# Nanobody design against an ATP synthase delta/epsilon domain protein

The target was an ATP synthase F1 complex delta/epsilon subunit N-terminal domain-containing protein from the Microgenomates group.

Target sequence: MDTLQVRIVSPKGEVFKGEATAVSSRNSVGNFDILPQHANFVTLVRSEKIVVRLISGKAVEFKYDLAIVHAGLGKVDIYTDVPEEMTAK

Starting nanobody, numbered sequentially along the chain: DVQLVESGGGLVQAGGSLRVSCAASGRTSSINSMGWFRQAPGKEREFVAAILWSDGSTYYADSVKGRFTISRDSAKNTVYLQMNSLKPEDTAVYYCAATSAMIMTDDIDDSLMEYWGQGTQVTVSS

Co-folded model of the target and the binder:
């Protein structure tokens, strides 16, 4: 079974690691799903739920004012507490 | 699947101590974090303590730091909560919980937990 290695990283360090079958959220373009064979991409998620589906089938939810989601090579790294001025243009 | 069974709850006077335990059975090899939550009457369930299975790192809610100690016996798939200097405010149903995720923070929400025990009542009288 193909899986994703999900990691949530705050400025203080790693706060979560888990094996998942999917990561789902919404960015400025719309809803997205990250599955194990997904191509590389990076996106911003603002005040939207980030849903991580663990191997057990349990969906765990995270929400941050601003996060960077980096998907690639079977991994999803979520960087939290991104300063608002980094998105001000 | 994973089953969690708590034991050791009871009535204790303020200032006293009590030790609760939680035995895990079933598909326990997937568990990476275990811990304790509690729910007092009329309140939301709140985090108490957790232990990361891989390295034994411990995490505590501010309200119990210095008074409660979580520990484990990995050979028995069992975690313990030693509760010292108990206060009436510690009165609650104490729930064992576990997850396959590695949780490395004191700020733990109950929504991160995949498996739950039945709860054991701890009552602290003045």
């Amino acid at each position: 079974m193909d899986t994703l290695q999900v990691r949530i990283v705050s400025p203080k360090g790693e706060v979560f690691k888990g094996e998942a079958t999917a990561v789902s959220s919404r960015n400025s373009v719309g809803n997205f799903d990250i599955l194990p064979q997904h191509a590389n991409f990076v996106t911003l998620v603002r005040s939207e739920k980030i849903v991580v589906r663990l191997i057990s089938g349990k969906a765990v939810e995270f929400k941050y004012d601003l996060a960077i989601v980096h998907a690639g090579l079977g991994k999803v790294d979520i960087y939290t507490d991104v300063p608002e001025e980094m998105t001000a243009k | 699947d994973v089953q969690l069974v708590e034991s050791g709850g009871g009535l204790v006077q303020a200032g006293g101590s009590l030790r609760v335990s939680c035995a895990a059975s079933g598909r326990t090899s997937s568990i990476n974090s275990m811990g304790w939550f509690r729910q007092a009457p009329g309140k939301e369930r709140e985090f108490v303590a957790a232990i990361l299975w891989s390295d034994g790192s411990t995490y505590y809610a501010d309200s119990v730091k210095g008074r409660f100690t979580i520990s484990r016996d990995s050979a028995k798939n069992t975690v313990y909560l030693q509760m010292n200097s108990l206060k009436p405010e510690d009165t609650a149903v104490y729930y064992c919980a576990a997850t396959s995720a590695m949780i490395m923070t004191d700020d733990i929400d109950d929504s991160l937990m995949e498996y739950w025990g039945q709860g054991t009542q701890v009552t602290v009288s003045s």

Every structure and outcome here reflects a computed picture of the interface rather than a measurement at the bench.

## CDR3 and the target strand from E14 to K17

The first mutant carried three changes in the binder's CDR3: I103->R, M104->F and L112->F. I103 had grazed target V15, while M104 had lain across target E14, V15, F16 and K17 and shared a backbone hydrogen bond with V15. L112 had rested on target V60 and F62. Predicted binding was greatly reduced, so the starting design remained the incumbent, the best design so far and the base for further changes. No reliable complex emerged. A new charge or two rigid rings may have disturbed the fit, but their effects could not be separated.

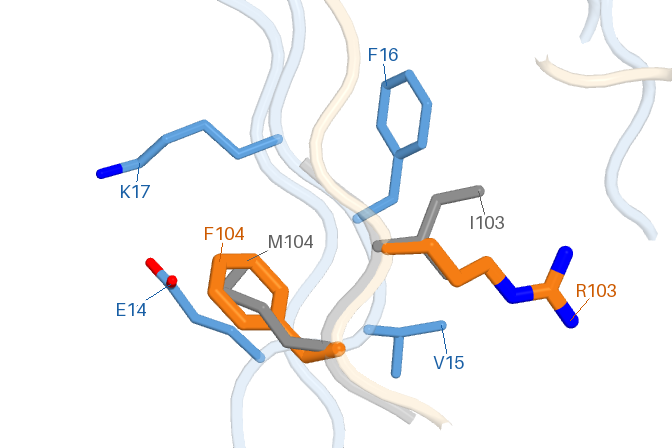
Binder changes M104->F and I103->R beside target E14, V15, F16 and K17, with old side chains gray, new ones orange and target residues blue. Throughout, dashed lines are the polar contacts of just the one model drawn; a bond that most other predictions lack is treated as absent in the text.

The next mutant combined S100->E, M102->R and S111->E. Binder S100 had lightly touched target L54, and S111 had brushed target K58 and V60. M102 had leaned on target K17, with a hydrogen bond joining their backbones. Predicted binding was sharply reduced, and the binder could not be placed with confidence. An arginine beside target K17 would bring two positive charges together, which is one plausible cause, though either glutamate could also have contributed.

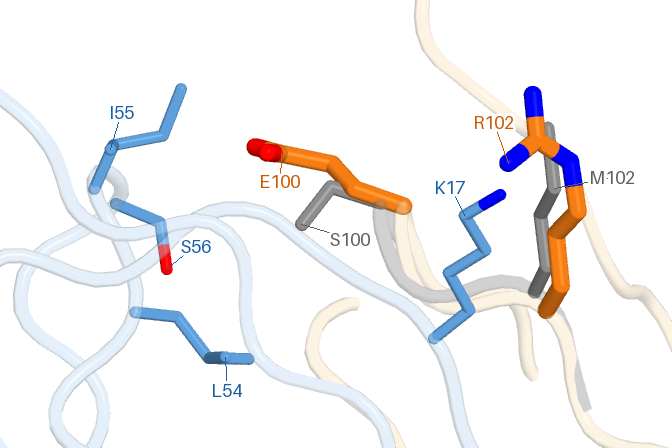
Binder changes M102->R and S100->E with target K17, L54, I55 and S56.

S33->T, M102->D and M104->L were tried together. Binder S33, in CDR1, had made no consistent contact with the target, whereas the two methionines had covered the target strand from E14 to K17. Predicted binding improved, and this mutant became the incumbent. T33 also lacked a lasting contact. D102 kept both the backbone bond and the packing with target K17, and L104 kept the bond to V15 and lay on E14, V15 and F16, though no longer on K17. A negative side chain near the lysine may have helped, but no single change could be credited.

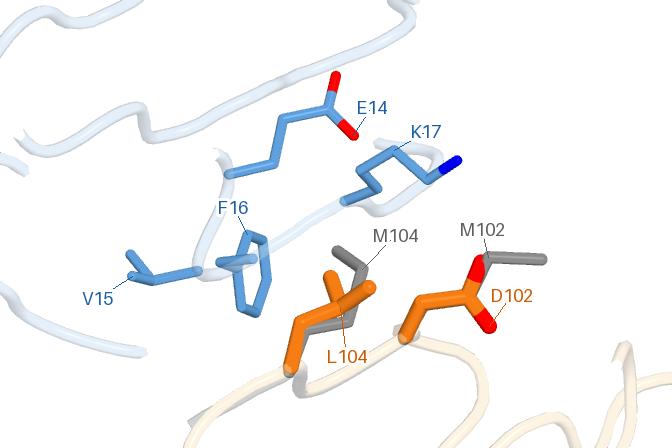
Binder changes M104->L and M102->D against target E14, V15, F16 and K17.

## CDR3 between target V15 and K58

Two binder serines were replaced in S100->N and S111->R. Both had made only glancing contact, S100 with target L54 and S111 with target K58 and V60. The result was a large reduction in predicted binding, with no dependable structure to inspect. R111 might have been repelled by target K58, or position 100 might have had little room for anything larger than serine.

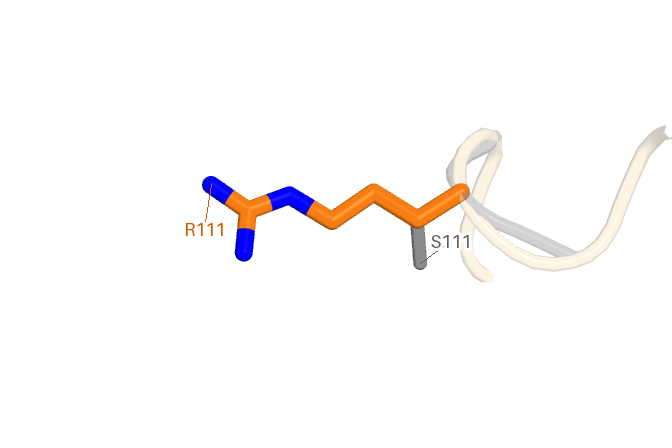
Binder change S111->R laid onto the incumbent's pose, with no target residue near enough to draw.

Another mutant paired L104->F with I108->Q. Binder L104 had covered target E14, V15 and F16, while I108 had no regular partner on the target. Predicted binding was improved, and both changes were carried forward. F104 touched the same residues and preserved the backbone bond to V15, and Q108 gained no stable contact. The broad ring may have covered the strand better than leucine, or glutamine may have suited a position away from the interface. Phenylalanine at 104 had also appeared in the first mutant, so that loss probably owed more to the residues accompanying it.

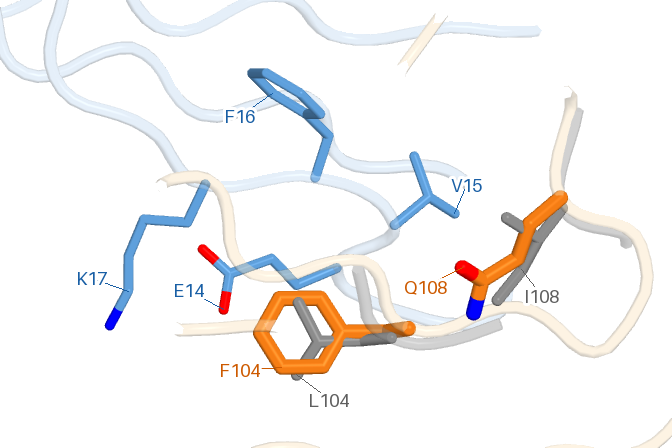
Binder changes L104->F and I108->Q, shown with target E14, V15, F16 and K17.

D102->R, I103->M and L112->T came next. Binder D102 had sat against target K17, I103 had skimmed V15 and F16, and L112 had bridged V60 and F62. Predicted binding was much reduced. R102 held the backbone bond but put its positive charge close to target K17. M103 settled onto target F16, while the shorter T112 reached only V60, and binder T105 lost its contact with V15. Charge repulsion and thinner hydrophobic cover were both likely costs.

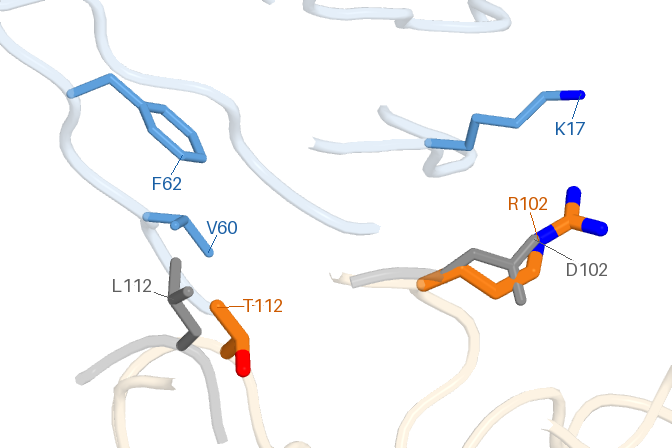
Binder changes D102->R and L112->T near target K17, V60 and F62.

Asparagine entered at two sites with D102->N and S111->N. In the incumbent, D102 had packed against target K17 and bonded to its backbone, and S111 had a backbone hydrogen bond with target K58. Predicted binding was essentially unchanged, and the incumbent stayed. Both bonds survived, although N102 no longer packed on K17. This suggested that a negative charge at 102 was dispensable, as fits a hydrogen bond made by main-chain atoms.

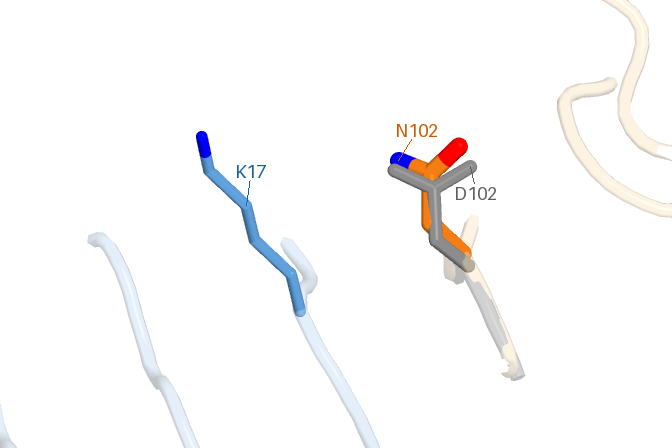
Binder change D102->N next to target K17.

## CDR3 around target F16 and L54

Larger side chains were introduced by S100->W, A101->L and T105->Y. Binder S100 had only just reached target L54, A101 had sat on F16, and T105 had rested against V15. This mutant showed strongly reduced predicted binding and gave no trustworthy arrangement of the two chains. The added bulk may have held the loop too far from the target strand to form its backbone bonds, though any of the changes could have been responsible.

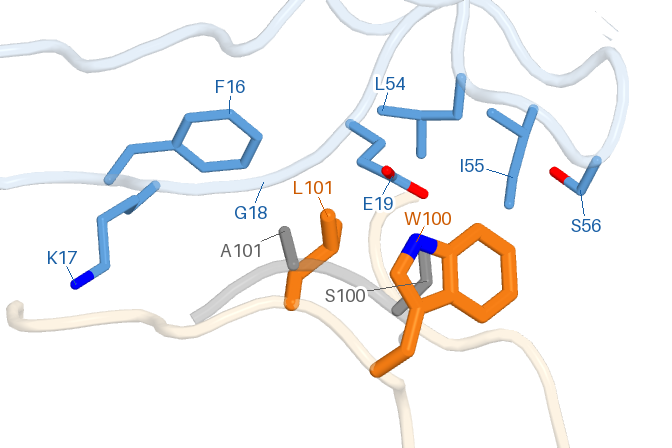
Binder changes A101->L and S100->W with target F16 through E19 and L54 through S56.

The following mutant contained D102->L, F104->M and M113->Y. Binder D102 and F104 had formed the backbone bonds to target K17 and V15 and packed along that strand, and M113 had grazed target K58. Predicted binding was about unchanged, so none of the changes was kept. L102 retained the contacts with K17, M104 spanned E14 through K17 with its bond intact, and Y113 remained marginal. Elsewhere, binder L112 lost contact with target V60. Position 102 apparently accepted a nonpolar residue and 104 a long, flexible one, although gains and losses could have cancelled.

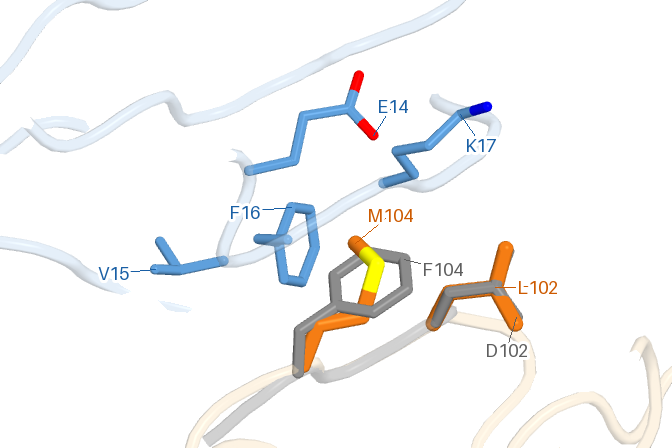
Binder changes F104->M and D102->L along target E14, V15, F16 and K17.

S100->N, I103->W and S111->D were then combined. Binder S100 had been in slight contact with target L54, and I103 with V15 and F16, while S111 had its backbone bond with K58. Predicted binding was reduced by a wide margin, and the binder's position was left uncertain. This was the second loss involving N100, which cast suspicion on it, but the bulky tryptophan and the new charge were also candidates.

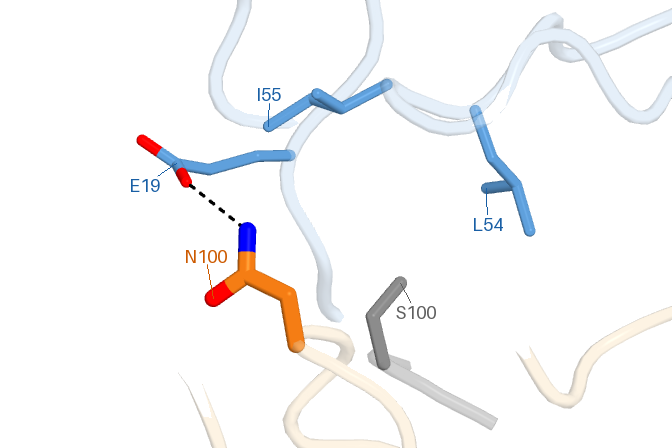
Binder change S100->N with target E19, L54 and I55.

## The hydrogen bonds to target V15, K17 and S56

Three adjacent binder residues were altered by D102->Q, I103->Y and F104->V. D102 had paired with target K17, I103 had brushed V15 and F16, and F104 had covered E14 through F16 while bonding to V15. A large reduction in predicted binding followed, without a credible bound structure. Since position 102 had accepted varied side chains, the ring added at 103 or the ring removed at 104 seemed the likelier cause.

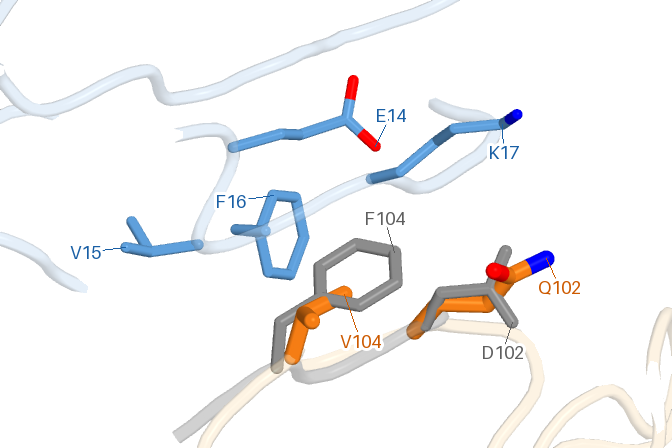
Binder changes F104->V and D102->Q beside target E14, V15, F16 and K17.

The changes D102->G, S111->T and E114->G involved both sides of CDR3. Binder D102 and S111 had been hydrogen bonded to target K17 and K58, respectively. E114 had lain against target L54 and K58 and formed a hydrogen bond to S56 in a target loop. Predicted binding was heavily reduced, and the complex was too uncertain to interpret. Glycine at 114 removed a side chain from the interface, and two glycines may have made the loop too flexible to hold its shape.

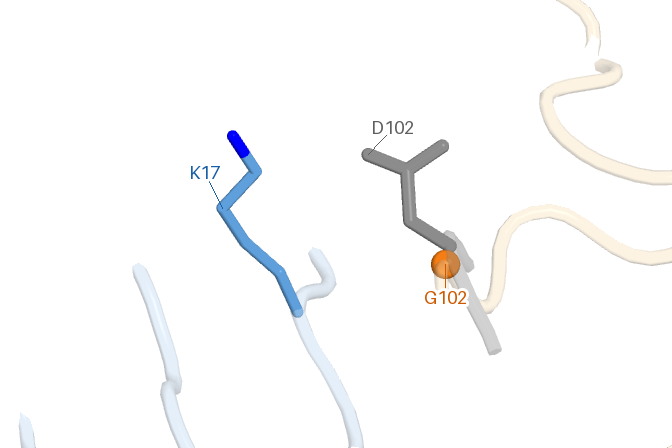
Binder change D102->G laid onto the incumbent's pose beside target K17.

F104->V was then made alone, replacing the binder ring that had covered target E14, V15 and F16. Predicted binding was greatly reduced, and no convincing complex formed. This change was therefore enough to account for the earlier loss in which it took part. Methionine, leucine and phenylalanine all reach farther than valine, which branches next to the backbone and was probably too short to cover the strand.

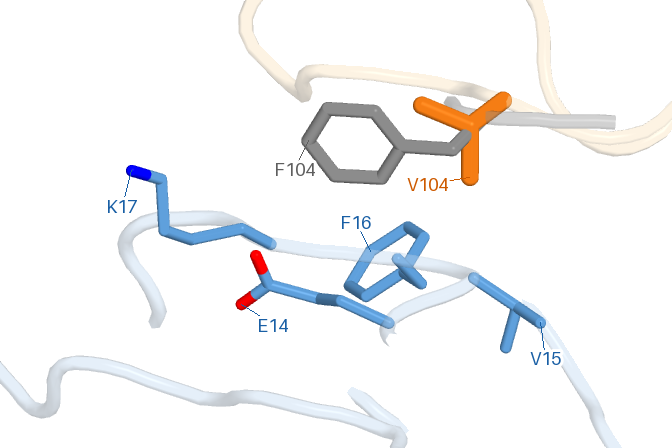
Binder change F104->V laid onto the incumbent's pose, with target E14, V15, F16 and K17.

## The hydrophobic surface of target F16, L54, V60 and F62

The single change A101->P replaced a binder alanine that had rested on target F16. It improved predicted binding, and the mutant became the incumbent. P101 stayed on F16 and also reached target L54. Its compact ring probably filled the space between these hydrophobic side chains, and proline's restricted backbone may also have steadied the loop.

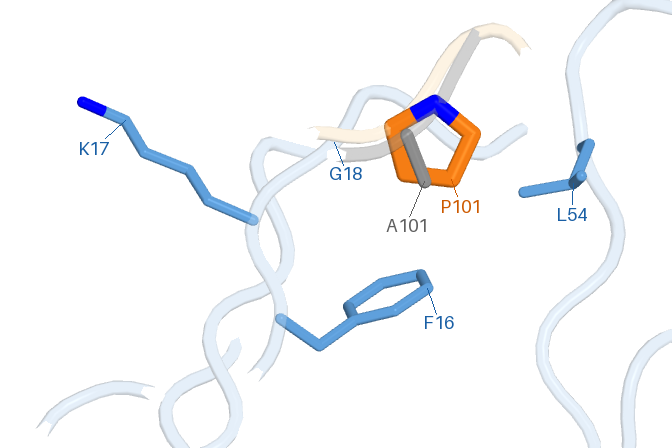
Binder change A101->P among target F16, K17, G18 and L54.

The next mutant brought together I103->T, T105->S and L112->M. Binder I103 had skimmed target V15 and F16, T105 had leaned on V15, and L112 had covered V60 and F62. Predicted binding was markedly reduced. T103 grazed only V15, and S105 had no persistent contact, while M112 kept V60 and F62 and added F16. Trimming nonpolar groups at 103 and 105 may have cost more than the extra reach of methionine could repay.

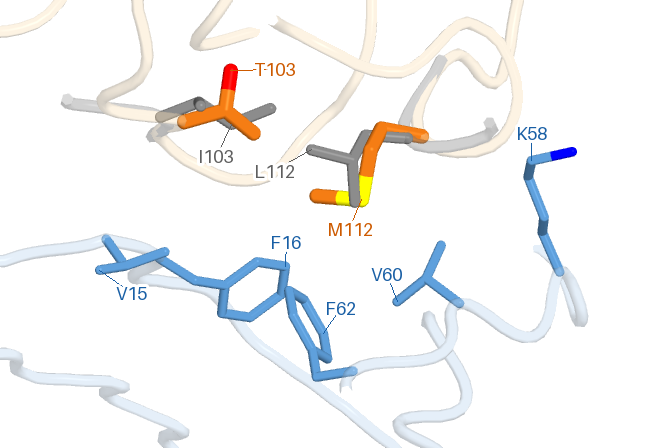
Binder changes L112->M and I103->T with target V15, F16, K58, V60 and F62.

I103->R was tried by itself, at a binder position that had made only faint contact with target V15 and F16. Predicted binding was severely reduced, and the binder had no well-defined placement. Such light contacts did not explain so large an effect. Isoleucine may have supported the loop's own structure, since it is hydrophobic and favors an extended backbone. The result also made R103 a likely contributor to the first mutant's loss.

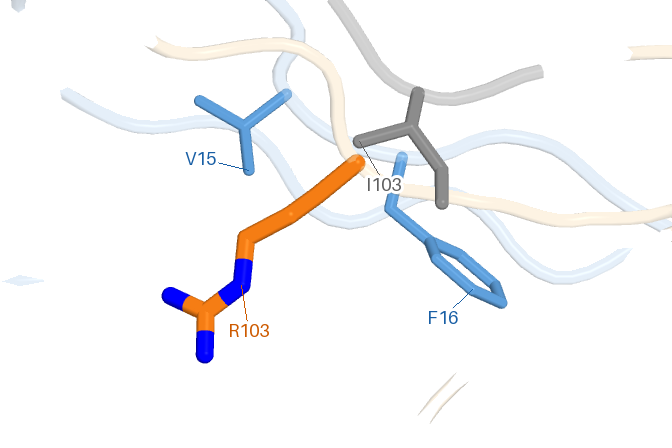
Binder change I103->R laid onto the incumbent's pose near target V15 and F16.

D102->N was also made alone. In this incumbent, binder D102 had met the target only through its backbone bond to K17. Predicted binding was effectively unchanged, and aspartate was retained. N102 made the same bond, strengthening the inference that the main chain mattered more here than a negative charge.

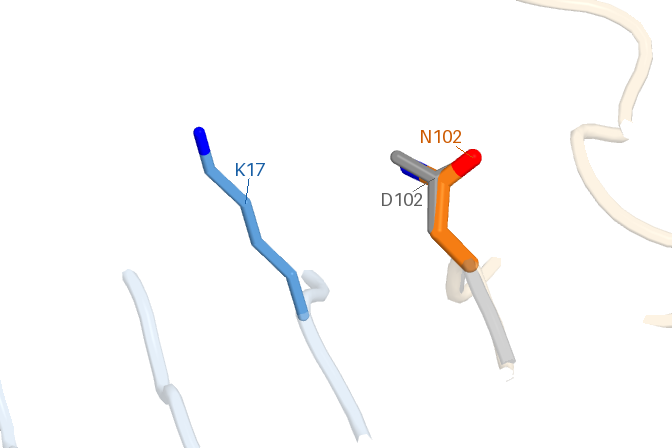
Binder change D102->N alongside target K17.

Two aromatic residues were introduced with S100->Y and L112->F. Binder S100 had brushed target L54, and L112 had spanned V60 and F62. Predicted binding was steeply reduced, leaving the incumbent in place. Y100 made only slight contact with target E19 and I55, F112 kept F62 but lost V60, and binder T105 came away from V15. One or both rings may have shifted the loop out of its close fit.

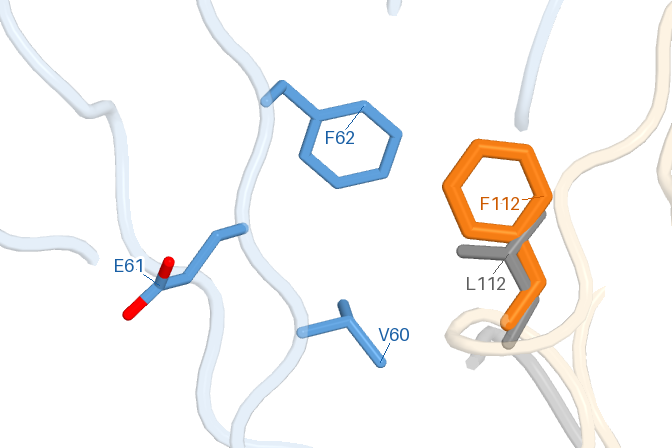
Binder change L112->F beside target V60, E61 and F62.

## The whole interface

The best design overall was the incumbent established by A101->P. It differed from the start by S33->T, A101->P, M102->D, M104->F and I108->Q. Its predicted binding was greatly improved over the starting nanobody, and its interface was modelled with confidence.

Final sequence: DVQLVESGGGLVQAGGSLRVSCAASGRTSSINTMGWFRQAPGKEREFVAAILWSDGSTYYADSVKGRFTISRDSAKNTVYLQMNSLKPEDTAVYYCAATSPDIFTDDQDDSLMEYWGQGTQVTVSS

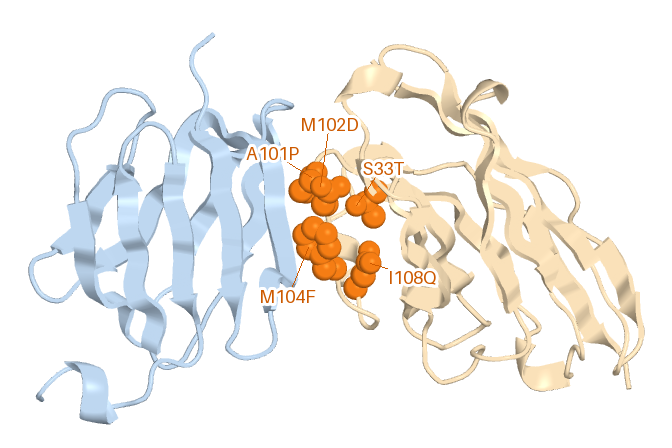
The whole final complex, with the target pale blue, the binder pale orange and side chains that differ from the start as orange spheres.

The predictions favored a CDR3 that ran along the target strand, with backbone hydrogen bonds from binder 102 to target K17 and from binder 104 to target V15. Position 104 called for a hydrophobic side chain with reach: phenylalanine, leucine and methionine all served, whereas valine did not. At 101, proline was preferred to alanine and touched both target F16 and L54. Position 102 was more permissive, accepting aspartate, asparagine and apparently leucine, although both mutants with arginine there fared poorly.

The favored interface also kept binder T105 on target V15, L112 across target V60 and F62, serine or asparagine at 111 bonded to target K58, and E114 against target L54, S56 and K58. These preferences were less certain, because those positions were changed only in combination.

The clearest things to avoid were valine at binder 104 and arginine at 103, each of which sharply reduced predicted binding on its own. Every mutant that enlarged S100 or replaced I103 also lost ground, so the predictions favored a small residue at 100 and isoleucine at 103, even though both made little contact with the target.